Designing a minibinder against phosphopantetheine adenylyltransferase

How does a small protein grip a surface that mixes an exposed strand edge, greasy side chains and charged groups? The strand offers hydrogen bonds, the greasy groups favor burial, and the charges resist giving up their water. That is the problem posed by our site on phosphopantetheine adenylyltransferase from Nitratidesulfovibrio vulgaris. Every structure here is predicted, and every outcome is computed from its interface rather than measured.

Here is the target: MDDERGKLAVYPGTFDPLTMGHVSLIRRGRQIFDRVIVAVAMDTPKTPLFSLDERVRMAEEVFADHEGITVEPFSGLLVDYAERRGANVILRGLRAVSDFEYEFQLALMNRKLKRHVQTVFLMTDYQWLYISSTIIKAAASLGGDIKGLVPDNVYRRLREKYGYPYPLNPGLALSTEADEDLPPSL

And here is our starting binder: MSLAERLLDIDGVVAILDMSDGLDERLRVYVADPDDDPFAEDYVDEIADYVRDEYGGRTRRRVIDQDDLDVTVYVLDISVDAENLRRR

This is the structural model for those sequences.
Amino acid sequence: MDDERGKLAVYPGTFDPLTMGHVSLIRRGRQIFDRVIVAVAMDTPKTPLFSLDERVRMAEEVFADHEGITVEPFSGLLVDYAERRGANVILRGLRAVSDFEYEFQLALMNRKLKRHVQTVFLMTDYQWLYISSTIIKAAASLGGDIKGLVPDNVYRRLREKYGYPYPLNPGLALSTEADEDLPPSL
Amino acid sequence: MSLAERLLDIDGVVAILDMSDGLDERLRVYVADPDDDPFAEDYVDEIADYVRDEYGGRTRRRVIDQDDLDVTVYVLDISVDAENLRRR
């Protein structure tokens, strides 16, 4: 690698959908590395709510104004993709209560598969500790107010997927006062 | 170039956990060679010397066993105070 250039890092995920937790970590990754690829996995163990094209497009829209952040789909082994892109660094997020032992075993395995691959773990910001794409989808499917937990374009796409019209139905358990009463850091 | 990015130039570094708080840098660096390279401790010494010499930082080392993968992992906890980061 050119020793005068910053390293290229890959932040992999399904992003079904992208959350503010992901955005926060990707932005922090960009503070460490000159270039970050948001790598959207084509191969998923379960059928995603959003198609690959939808997931890529939503992420592209979010990062359109972010210099040094690009979005790509990928398939197959992450380390093979990273090598093809000339990226030696994988970025991963950790929650304060996340299973670091599992993530570290994956990092060791990735290094065994491709000797030059390294992993950087970033601690999730406290305000995003308790959200995930799974939790967001569960809340959204029940009419829960997820505004601010995902990017605005993702918020609109979730409402469209679950069929909630604008304005919100007053009979749902959604409340703007609840949003104002919740700590913004959670 | 951040300290974390510079440490990634060291081949024995498998992973870095960045615990920095925006002022001080706090890194946990994991050094191992899945192929049982007998020189893993040399990388640990290289990291410790680099952090001390270039950043005036402190390191604390320890060893952990990874039973599932039969590999020795060296862990360096690195602390660099904000005052010393300004020097760079």

At the outset, the binder's first strand, V14 to D18, pairs with target T119 and F121, while its first helix rests against target K7 and F33. We build each candidate on the current lead and compare the two, carrying edits forward only when the candidate ranks better.

We begin with A4I, in the first helix, and it ranks better. Alanine hardly reaches target I32, whereas isoleucine packs against it, probably burying more nonpolar surface. This becomes the current lead.

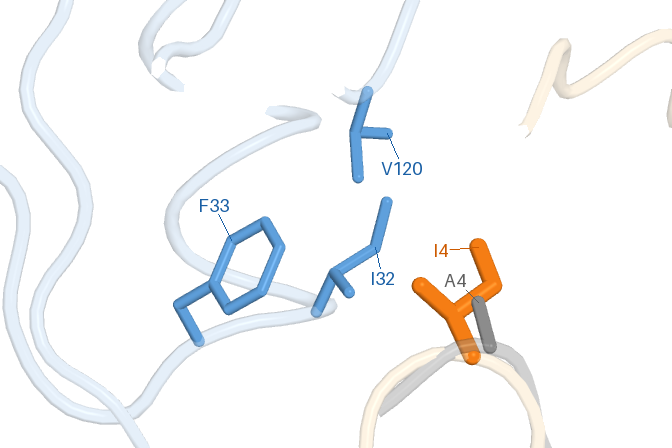
A4I beside target I32, F33 and V120, with the old side chain gray, the new one orange and target residues blue. Dashes in these pictures mark polar contacts in a single prediction; some don't hold up in repeat predictions, and the text doesn't count them.

Next come E5D and Y30L, together predicted to be neutral. In the helix, D5 forms a salt bridge with target K7 but gives up the hydrogen bond to its backbone. On the second strand, L30 keeps target F104 and releases F100, which binder L17 and R28 pick up. The trades seem to cancel.

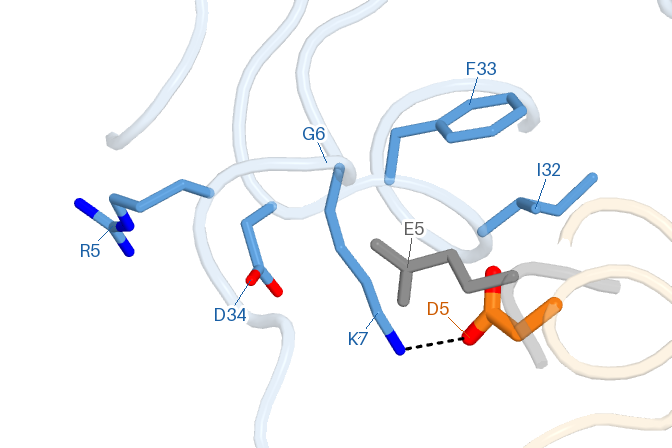
E5D with target K7, I32, F33 and D34.

With L69F, the ranking is essentially unchanged. This loop residue already touches target L108, and the ring adds Q105 without evident benefit.

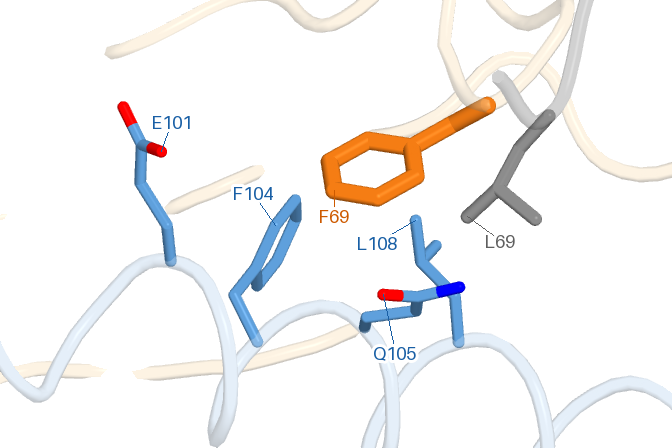
L69F with target F104, Q105 and L108.

Now take M1R with I64R: the modelled interaction gets stronger, and we keep both. At the binder's tip, R1 hydrogen bonds to the backbone of target D3, though it sits near the similarly charged K7. On the third strand, previously idle position 64 gains a salt bridge to target E101 and packing against F104. Either edit could be responsible.

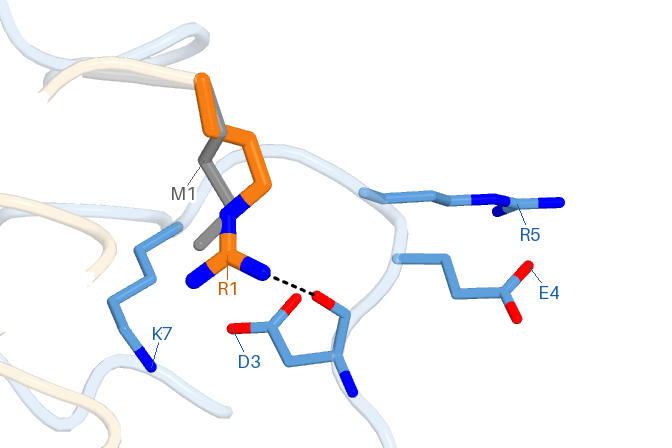
M1R with target D3, E4, R5 and K7.

Combining D11F, I16D, L17E and Q66D ranks far worse. The binder cannot be placed reliably, so we have no new contacts to read. Plausible causes include putting two acids in the pairing strand and removing the charge with which binder D11 engages target R115.

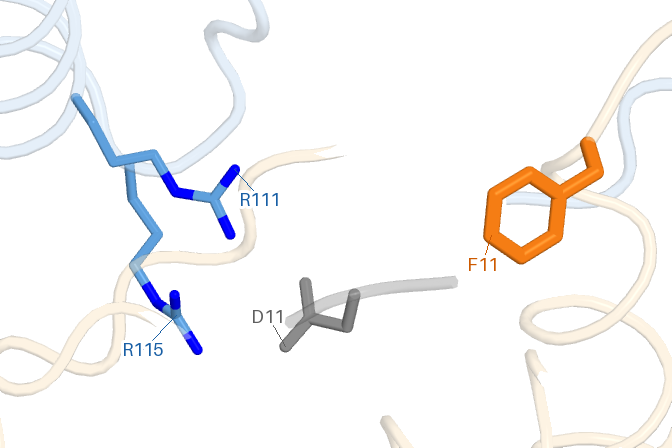
D11F laid onto the earlier design's pose, with target R111 and R115.

The loop edits M19L and P34F give a candidate predicted to bind better, and it takes the lead. Neither old residue holds a steady contact. Now L19 meets target M123, which binder L17 relinquishes, and F34 lies against target R111 and K112, presumably along their hydrocarbon stems. We cannot separate the two contributions.

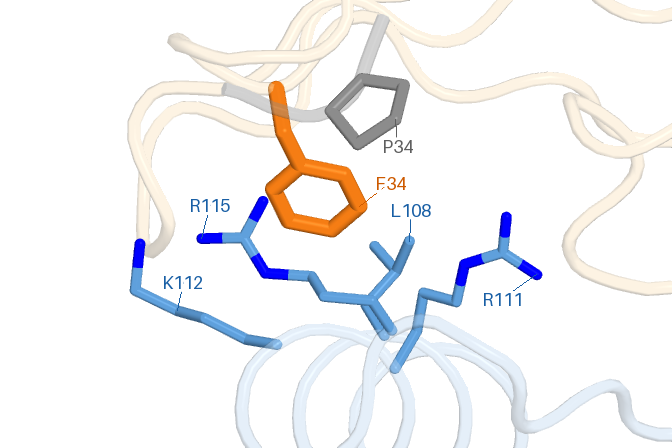
P34F with target L108, R111, K112 and R115.

With L8H, V14T, I16F and D68H, we expect a much weaker binder. The strand pairing survives at T14 and F16. However, helix position 8 loses its packing against target K7, Q118 and V120, and loop position 68 loses its hydrogen bond to target Q105. Polar histidine may suit leucine's niche poorly, although no edit is isolated here.

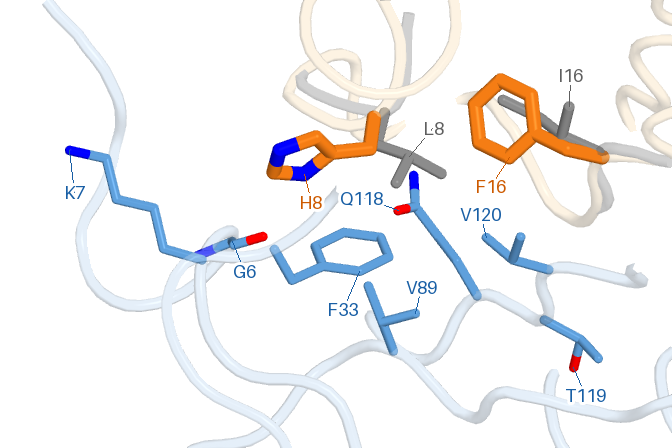
L8H and I16F with target K7, F33, Q118 and V120.

L17V, on the pairing strand, ranks about the same. Valine touches target F100 and F121 as leucine does, so a smaller hydrophobic group apparently suffices.

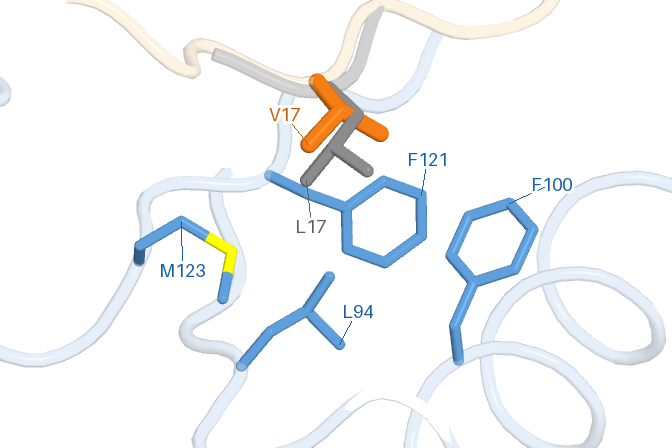
L17V with target L94, F100, F121 and M123.

S2T plus A32L is predicted to be neutral. Near the binder's tip, T2 hydrogen bonds to the backbone of target I32, and on the second strand L32 reaches target L108. Meanwhile binder F34 loses target K112, and binder D68 loses target Q105, perhaps offsetting those gains.

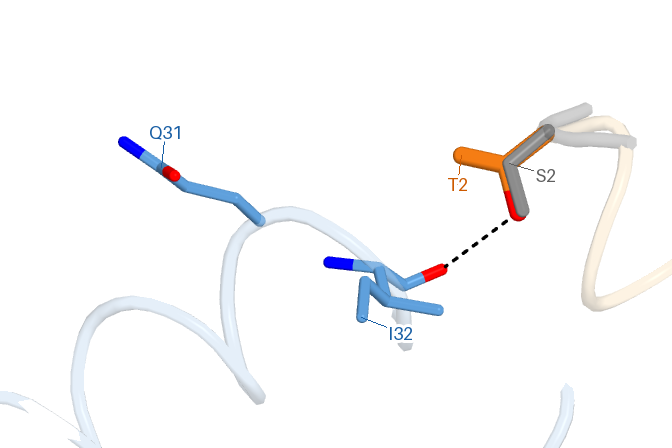
S2T with target Q31 and I32.

For D36L with L69Y, both in loops, the modelled interaction stays about level. L36 only grazes target R115, and Y69 lets go of target L108 and M109, while binder L17 regains target M123. The contacts do not clearly explain why the loss costs so little.

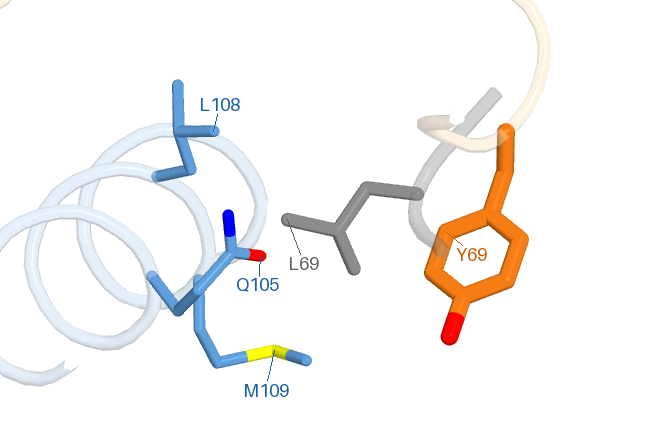
L69Y with target Q105, L108 and M109.

What about I16D alone? It ranks far worse. Isoleucine's backbone hydrogen bonds to target T119 and F121, but aspartate loses both links and merely brushes L94, F100 and F121. A side chain can thus undo backbone pairing, probably because a carboxylate is costly to bury in these nonpolar surroundings. This edit might also account for the earlier candidate that could not be placed.

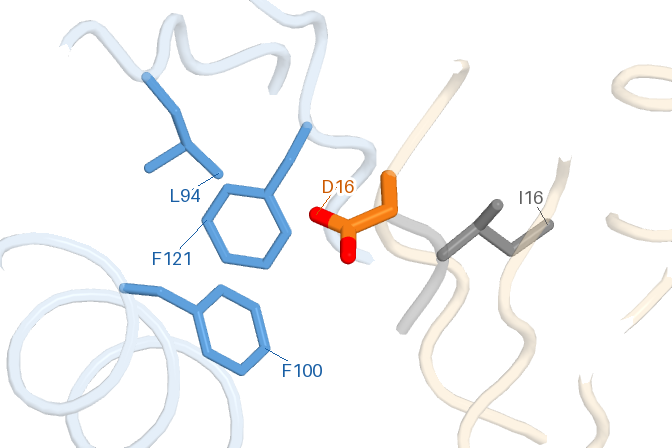
I16D with target L94, F100 and F121, the old binder laid onto the new pose.

Together, G12D, I16E, D36N and Q66D are predicted to be strongly deleterious. The binder adopts a different pose, in which none of the edited residues keeps a steady contact. An acid at position 16 again accompanies lost pairing, though the other edits may contribute.

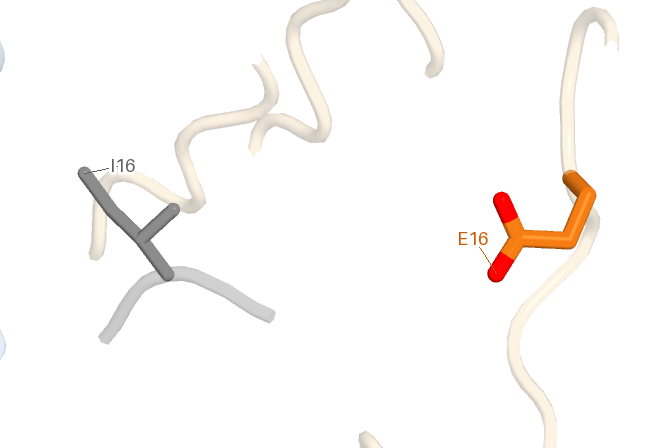
I16E, with the old binder laid onto the new pose and no target residue near enough to draw.

Now consider Y30F, R61L, Q66D and L69F. This candidate ranks better and becomes the current lead. F30 retains target F100 and F104, and position 61 stays out of contact. On the third strand, D66 keeps target L108 and takes over the hydrogen bond to Q105 from binder D68. F69 adds target K112 to its contacts with L108 and M109. Remember that L69F alone is neutral in an earlier background, and that Q66D appears in two much poorer candidates, so we credit only the combination.

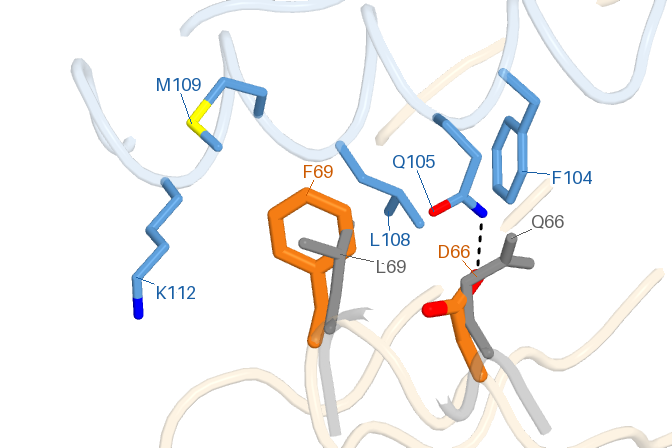
L69F and Q66D with target Q105, L108, M109 and K112.

With L8I and D18E, the modelled interaction gets weaker. On the pairing strand, E18 adds a salt bridge to target R28. I8 gains target V89 but loses F33, V120 and its backbone hydrogen bond to Q118. Both candidates that replace L8 fare worse, suggesting that leucine's shape matters, though neither changes it alone.

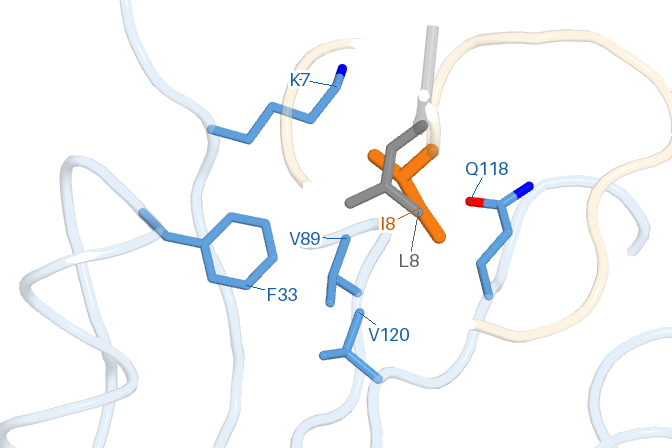
L8I with target K7, F33, V89, Q118 and V120.

The candidate carrying R1Q, D11F, V13E and R28I is predicted to bind far worse. The pose shifts, Q1 loses target D3 and E4, and F11 loses the loop's hydrogen bonds from that position to target R111 and H116. E13 keeps its backbone bond to target R111 but not Q118, while binder position 28 remains out of contact. Disturbing the loop that leads into the pairing strand is a plausible cause.

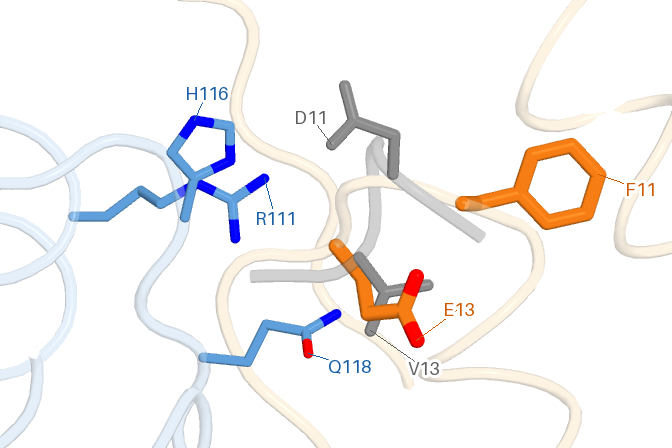
V13E and D11F with target R111, H116 and Q118.

Our best design therefore carries M1R, A4I, M19L, Y30F, P34F, R61L, I64R, Q66D and L69F. It ranks far better than the start, and its interface is predicted with confidence.

Its sequence is: RSLIERLLDIDGVVAILDLSDGLDERLRVFVADFDDDPFAEDYVDEIADYVRDEYGGRTRLRVRDDDDFDVTVYVLDISVDAENLRRR

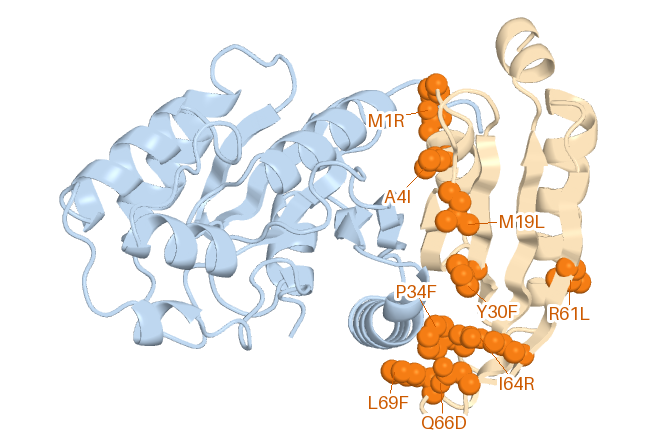
The whole final complex, with the target pale blue, the binder pale orange and side chains that differ from the start as orange spheres.

So what does this target want? The predictions favor a binder strand, positions 14 to 18, paired with target T119 and F121, with isoleucine at 16 and leucine or valine at 17. Around it they favor nonpolar cover: binder I4 and L8 against target I32, F33 and V120, binder L19 against target M123, and phenylalanines at 30, 34 and 69 along the target helix from F100 to K112. Polar groups fit where they find partners, as binder D11, R64 and D66 do with target H116, E101 and Q105, respectively. Most of these preferences come from combined edits. The clearest thing to avoid is an acid at position 16, and, more tentatively, the predictions discourage replacing binder L8 or disturbing the loop at positions 11 to 13.